Q: The target is the head-tail adaptor: MGIPAWLLRHEITVEPYEGSGANGPIYGDARTVRCFLDEGRTAVRNSEGREVTAEAVAYCPLDAGIGTEDRVTALGRESRVLTVKRRDGGGLPTPDHLEVALQ

The starting minibinder is: SLFEEAKAMGFTRKSQAFLGILYIYAIIMAMLRHPERKDELRRRVERNLEEIEEMIEELRRESPRDGDELEELFEELREYLEDVLRELQ

The two are predicted to dock like this:
């Protein structure tokens, strides 16, 4: 059970990170994802355990397929995924979702 | 709950209100799965709706645009609750 569609008021464009090449990062084909976007600055902890500032957070469907380092365009601003947290309830009756923190 | 978790973790007011709405939605869905608990769960929903309403008013003072947006979601949540209660009567 996921976020109901009427709560997914925003749309972002995602280009999946596919590794590095001779000329920098390589990204796959762009696709769109429905989400709820909060552009407020938030502190998050990255995979190295360091606290960094996210300029936005997107609440996305659990199956959105978004990973760290993906390139995301939200409201005309391009950024990189800093963290992805899976919120799938763990025994609580909550809608499943991804919490995606953006640079 | 995600709502209580969001408050403790220092999320923005916008995220707190959104996650609160999401939490209440989950309780309303639980009413469909457990119709024998309808009255108990409705009371929990109503208490949490009052709290979210206050959060939206606070958010509106920070950002009228964000407050208006969350008010729209809040009204849709109320409509969903009414639909569920009608189905369960």
């Amino acid at each position: 059970m996921g976020i109901p569609a009427w709560l997914l008021r925003h749309e972002i464009t995602v280009e999946p990170y596919e590794g590095s090449g001779a000329n920098g990062p390589i990204y796959g084909d762009a696709r769109t994802v429905r989400c709820f976007l909060d552009e407020g600055r938030t502190a998050v902890r990255n995979s190295e355990g360091r606290e960094v500032t996210a300029e936005a957070v997107a609440y996305c469907p659990l199956d959105a397929g978004i990973g760290t380092e993906d390139r995301v365009t939200a409201l005309g601003r391009e950024s990189r995924v800093l963290t992805v947290k899976r919120r799938d309830g763990g025994g609580l009756p909550t809608p499943d979702h991804l919490e995606v923190a953006l640079q | 709950s995600l709502f209580e978790e969001a408050k403790a973790m220092g999320f923005t007011r916008k995220s707190q209100a959104f996650l609160g709405i999401l939490y209440i939605y989950a309780i309303i869905m639980a009413m469909l799965r457990h119709p024998e608990r309808k009255d108990e769960l409705r009371r929990r929903v109503e208490r949490n709706l009052e709290e979210i309403e206050e959060m939206i008013e606070e958010l509106r003072r920070e950002s009228p645009r964000d407050g208006d947006e969350l008010e729209e979601l809040f009204e849709e949540l109320r409509e969903y609750l009414e639909d569920v209660l009608r189905e369960l009567q």

A: All structures and outcomes here are computed rather than measured, with each swap's effect inferred from a predicted interface.

Q: Binder loop residue Phe11 rests against target Glu99, while Tyr23 in helix 2 has no steady contact. Could Phe11→Tyr with Tyr23→Trp boost predicted binding?

A: Yes, predicted binding improves, and this variant becomes the parent for further swaps. Tyr11 hydrogen-bonds to target Arg87 and Glu99, and Trp23 reaches target Pro93 and Thr94. Either the added hydroxyl or the larger ring could be helping.

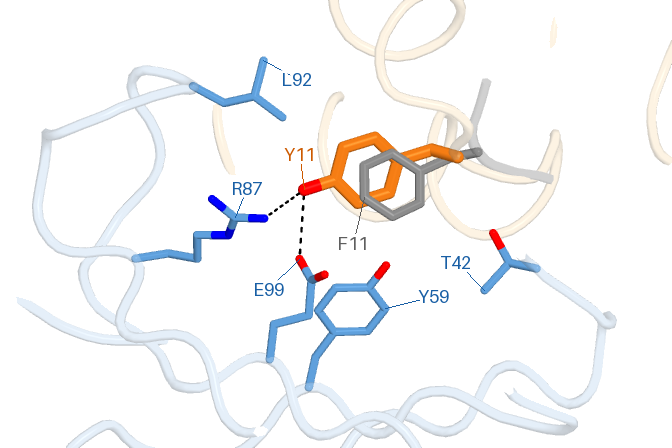
Phe11→Tyr near target Arg87, Leu92 and Glu99, with the old side chain gray, the new one orange and target residues blue. Only one of the repeated predictions is pictured each time, with dashes for its possible hydrogen bonds; only those that persist from model to model count as bonds in the text.

Q: Binder Tyr80, in helix 4, makes no lasting contact. How would Tyr80→His change engagement?

A: It is expected to strengthen engagement, so His80 stays. The smaller ring lies against target Trp6 and hydrogen-bonds to it, suggesting a better fit beside that indole.

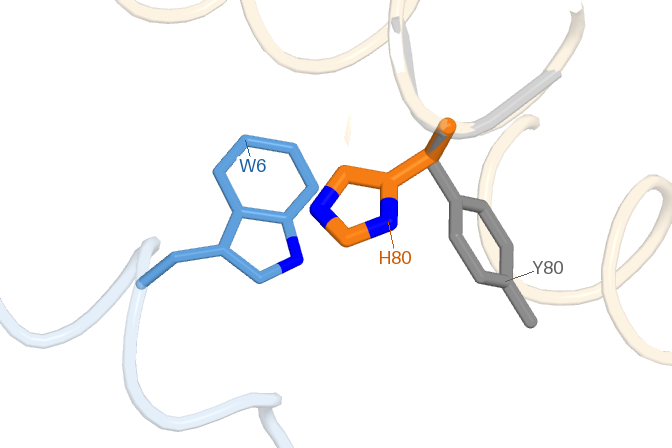
Tyr80→His beside target Trp6.

Q: In helix 2, binder Phe18 touches target Leu7, Phe36 and Tyr59. True or false: Phe18→Val would cost some binding.

A: True, predicted binding falls, and the parent keeps Phe18. Of those target residues, valine reaches only Phe36. Although hydrophobic, it seems too short to span the patch.

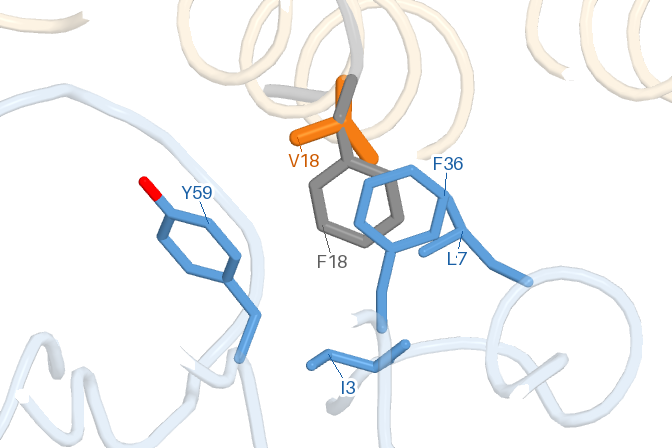
Phe18→Val among target Leu7, Phe36 and Tyr59.

Q: The parent's Trp23 leans on target Pro93. What do you predict for the reversal, Trp23→Tyr?

A: Probably little change in engagement, so Trp23 remains. Tyrosine covers the same proline, which suggests that Tyr11 supplied most of the first variant's gain.

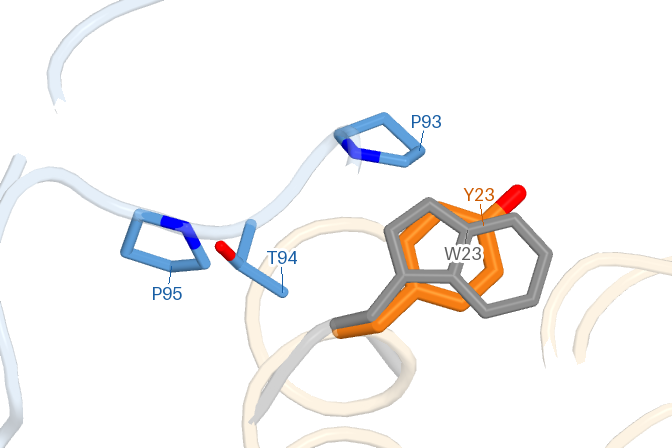
Trp23→Tyr beside target Pro93, Thr94 and Pro95.

Q: Binder Leu19, in helix 2, contacts target Tyr59 and Thr94. Glu76, in helix 4, touches target Trp6 and forms a salt bridge with Arg9. Is complex formation favored or disfavored by Leu19→Ile with Glu76→Trp?

A: Disfavored in the prediction, so neither is kept. Ile19 retains only target Tyr59, and Trp76 only target Trp6. The missing salt bridge, the reduced packing or both could be responsible.

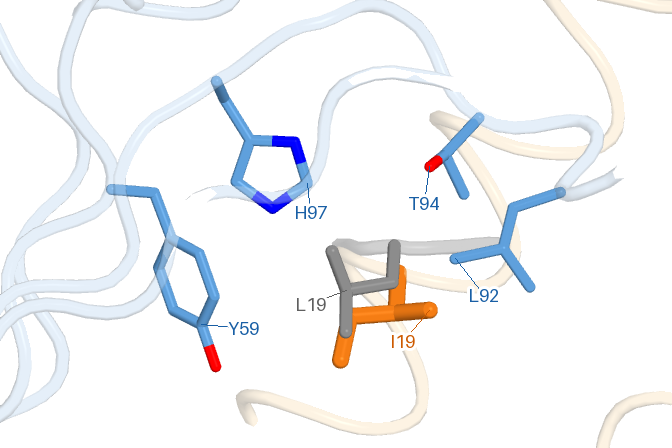
Leu19→Ile near target Tyr59 and Thr94.

Q: In helix 1, binder Leu2 meets target Leu92 and Pro93. Could Leu2→Phe raise the modelled affinity?

A: Yes, it is predicted to, and Phe2 joins the parent. Its ring also reaches target Thr94, while binder Glu5 and Ala6 gain contact with target Leu92. The broader side chain may seat helix 1 better against this loop.

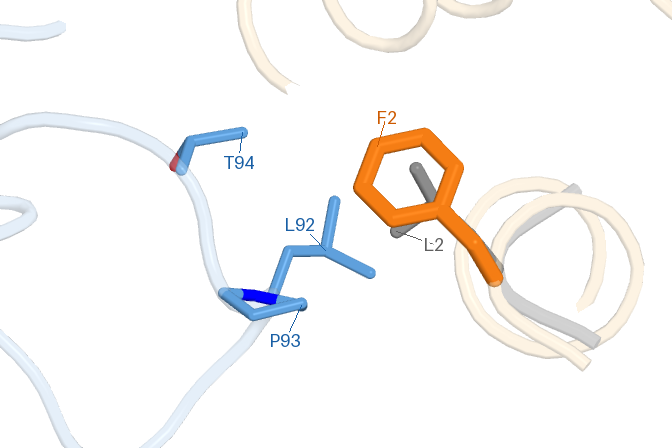
Leu2→Phe beside target Leu92, Pro93 and Thr94.

Q: Binder Met9, in the same helix, also touches target Leu92. How would Met9→Gln affect engagement?

A: Modelled engagement is about the same, and Met9 stays. Glutamine only grazes that leucine, so this contact appears to contribute little.

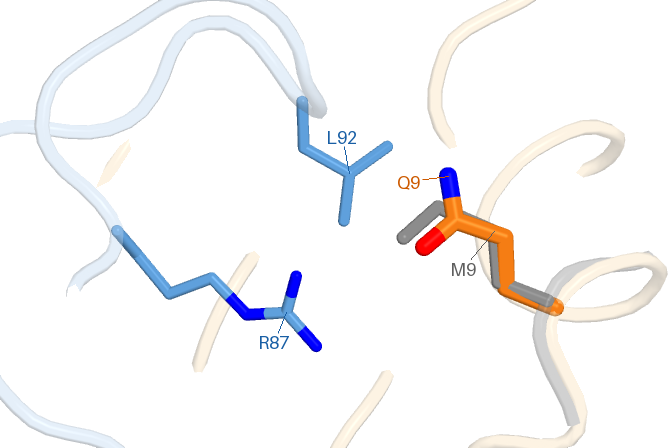
Met9→Gln near target Arg87 and Leu92.

Q: Binder Phe18 sits against target Leu7, Phe36 and Tyr59, and its helix 2 neighbor Ile21 also meets Leu7. True or false: Phe18→Arg with Ile21→Ser would sacrifice binding.

A: True, the predicted loss is large, and the parent stands. No reliable binding arrangement emerges. Putting charged and polar groups against a hydrophobic patch is a plausible cause, though the swaps cannot be judged separately.

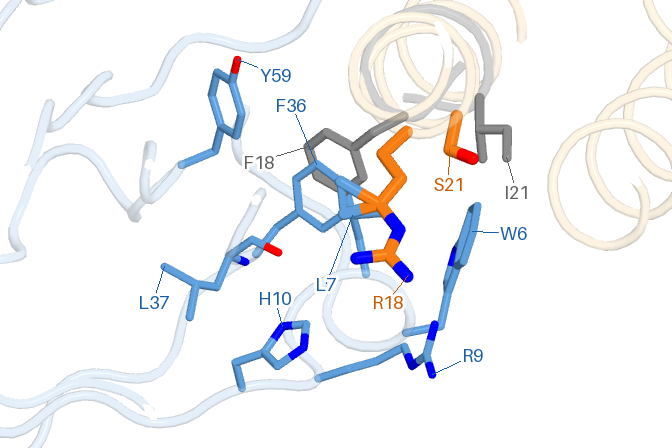
Phe18→Arg and Ile21→Ser near target Trp6, Leu7, Phe36 and Tyr59.

Q: Binder Ser15 hydrogen-bonds to target Asp38 and Tyr59, a helical turn from Phe18 on its hydrophobic patch. Predict the consequence of Ser15→Arg with Phe18→Trp.

A: Probably far weaker engagement, so both are dropped. Arg15 forms a salt bridge with target Asp38 and still bonds to Tyr59. Trp18 covers the patch, adding target Ile3 and a hydrogen bond to the Leu7 backbone. These contacts don't explain the drop. Extra bulk may shift the binder, since its Ala6, Tyr11 and Glu69 each lose some packing.

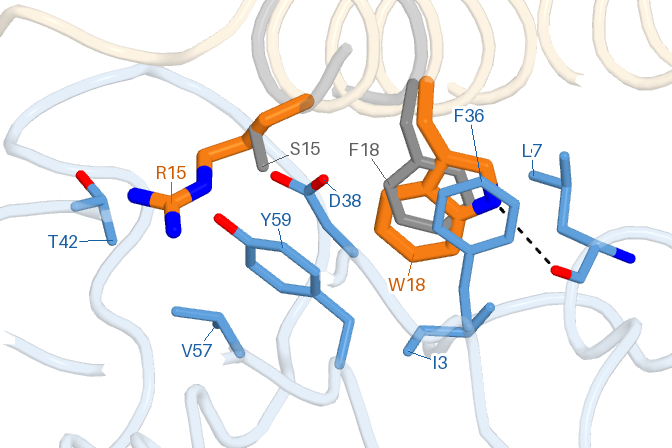
Ser15→Arg and Phe18→Trp among target Leu7, Phe36, Asp38 and Tyr59.

Q: Further along helix 2, binder Ala26 touches target Pro95. Does Ala26→Asp, together with Phe18→Glu at the hydrophobic patch, favor or disfavor the complex?

A: The pair is predicted to disfavor it strongly and is set aside. The binder cannot be placed with confidence. Either carboxylate would probably be costly to bury against these largely nonpolar surfaces.

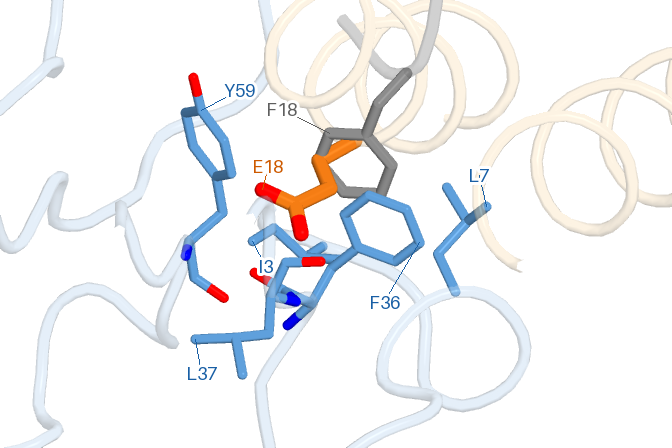
Phe18→Glu near target Leu7, Phe36 and Tyr59, with the variant laid onto the parent's pose.

Q: Binder Trp23 contacts target Pro93, and Leu73 in helix 4 contacts target Leu7, Arg9 and Phe36. Could Trp23→Val with Leu73→Gln improve modelled binding?

A: No, predicted binding drops, and the parent is unchanged. Val23 touches target Pro93 and Thr94, while Gln73 keeps leucine's partners and bonds to the target's Leu7 backbone. However, binder Phe2 and Ala6 lose contacts with the target's Leu92 to Thr94 stretch. That loosening, or burying a polar amide, may be the cost.

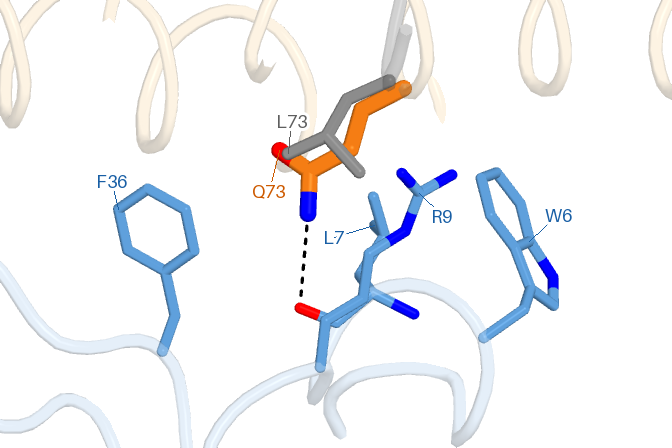
Leu73→Gln among target Leu7, Arg9 and Phe36.

Q: Binder Phe2 covers target Leu92, Pro93 and Thr94, and Leu22 in helix 2 meets target Ile3, Leu7, Thr94 and Pro95. How would Phe2→Gln with Leu22→Phe alter engagement?

A: Computed engagement weakens, so neither carries forward. Phe22 gives up target Thr94 and adds Gly2, Pro4 and His97, but Gln2 has no stable contact, and binder Glu5 and Ala6 leave target Leu92. Helix 1 may have lost its anchor, though the bulkier Phe22 could contribute.

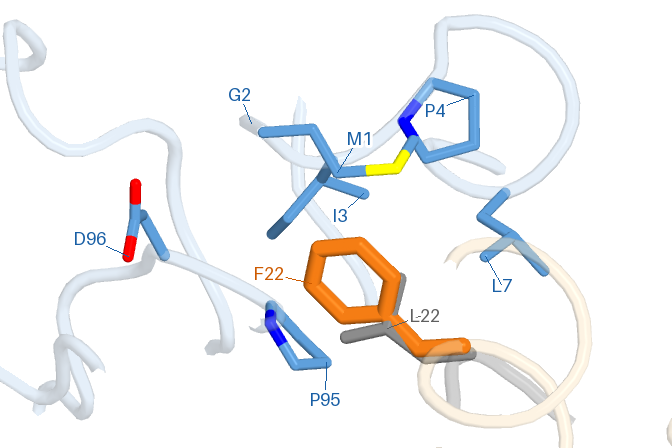
Leu22→Phe among target Ile3, Pro4, Leu7 and Pro95.

Q: True or false: Phe18→Asn alone, replacing the binder's ring against target Leu7, Phe36 and Tyr59, would cost binding.

A: True, expected binding falls sharply, and Phe18 stays. There is no dependable pose to inspect, but a small polar amide is presumably a poor substitute for a broad nonpolar ring.

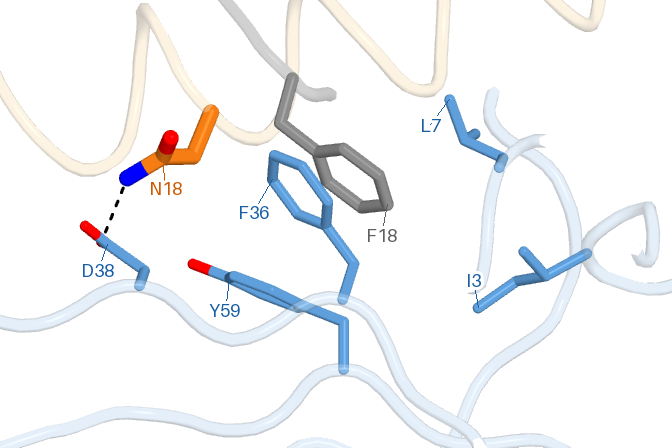
Phe18→Asn near target Leu7, Phe36 and Tyr59.

Q: Binder Leu22 lies among target Ile3, Leu7, Thr94 and Pro95. What is the prediction for Leu22→Met?

A: Probably no real change in engagement, so Leu22 remains. Methionine keeps those partners and adds target His97. A flexible hydrophobic chain of similar size apparently does the same job.

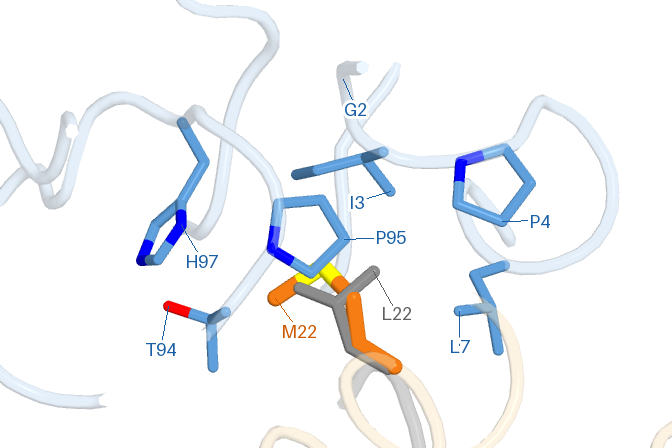
Leu22→Met among target Ile3, Leu7, Thr94, Pro95 and His97.

Q: Is the complex favored or disfavored by Phe18→Gln, where the binder faces target Leu7, Phe36 and Tyr59?

A: Heavily disfavored, by prediction, and the swap is not kept. The binder's placement is uncertain. Glutamine is longer than asparagine, but reach does not seem to make up for polarity.

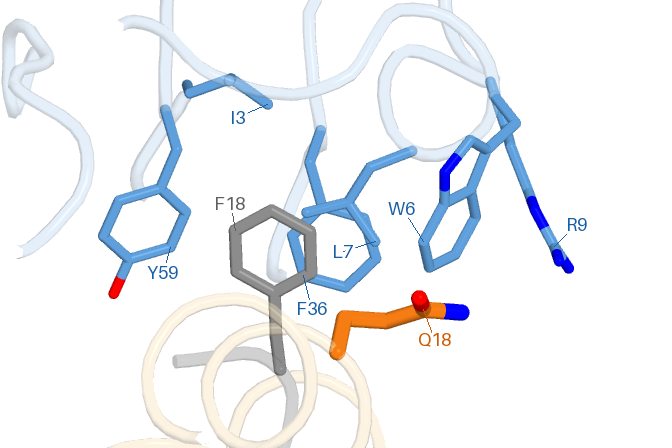
Phe18→Gln near target Leu7, Phe36 and Tyr59.

Q: Binder Glu72, in helix 4, forms a salt bridge with target Arg9. Could Glu72→His boost computed binding?

A: No, binding is expected to stay about level, and Glu72 is retained. Histidine hardly reaches the arginine, so this bridge looks dispensable, perhaps because binder Glu76 pairs with the same residue.

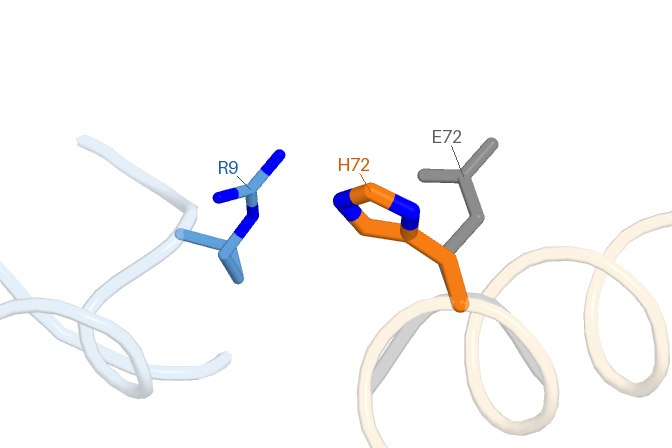
Glu72→His beside target Arg9.

Q: Which design ranks best overall?

A: The one carrying Leu2→Phe, Phe11→Tyr, Tyr23→Trp and Tyr80→His. It ranks far above the start, with a confidently predicted interface.

Its sequence is: SFFEEAKAMGYTRKSQAFLGILWIYAIIMAMLRHPERKDELRRRVERNLEEIEEMIEELRRESPRDGDELEELFEELREHLEDVLRELQ

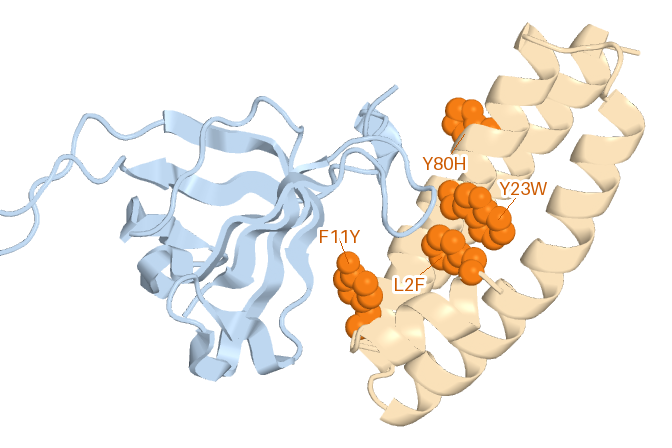
The whole final complex, with the target pale blue, the binder pale orange and side chains that differ from the start as orange spheres.

Q: What does this target want from a binder?

A: The predictions favor a hydrophobic center, with phenylalanine at binder position 18 against target Leu7, Phe36 and Tyr59, and leucine or methionine nearby at 22. Around it, they favor rings suited to their partners: binder Phe2 on the target's Leu92 to Thr94 loop, His80 bonded to target Trp6, and probably Tyr11 bonded to target Arg87 and Glu99. The binder tolerates glutamine at 9, tyrosine at 23 and histidine at 72.

The clearest thing to avoid is a small or polar residue at 18. Keeping binder Ser15, Leu19, Ile21, Ala26, Leu73 and Glu76 is prudent, though their replacements appear only in paired swaps. Added contacts alone do not ensure better predicted binding, especially when packing elsewhere is lost.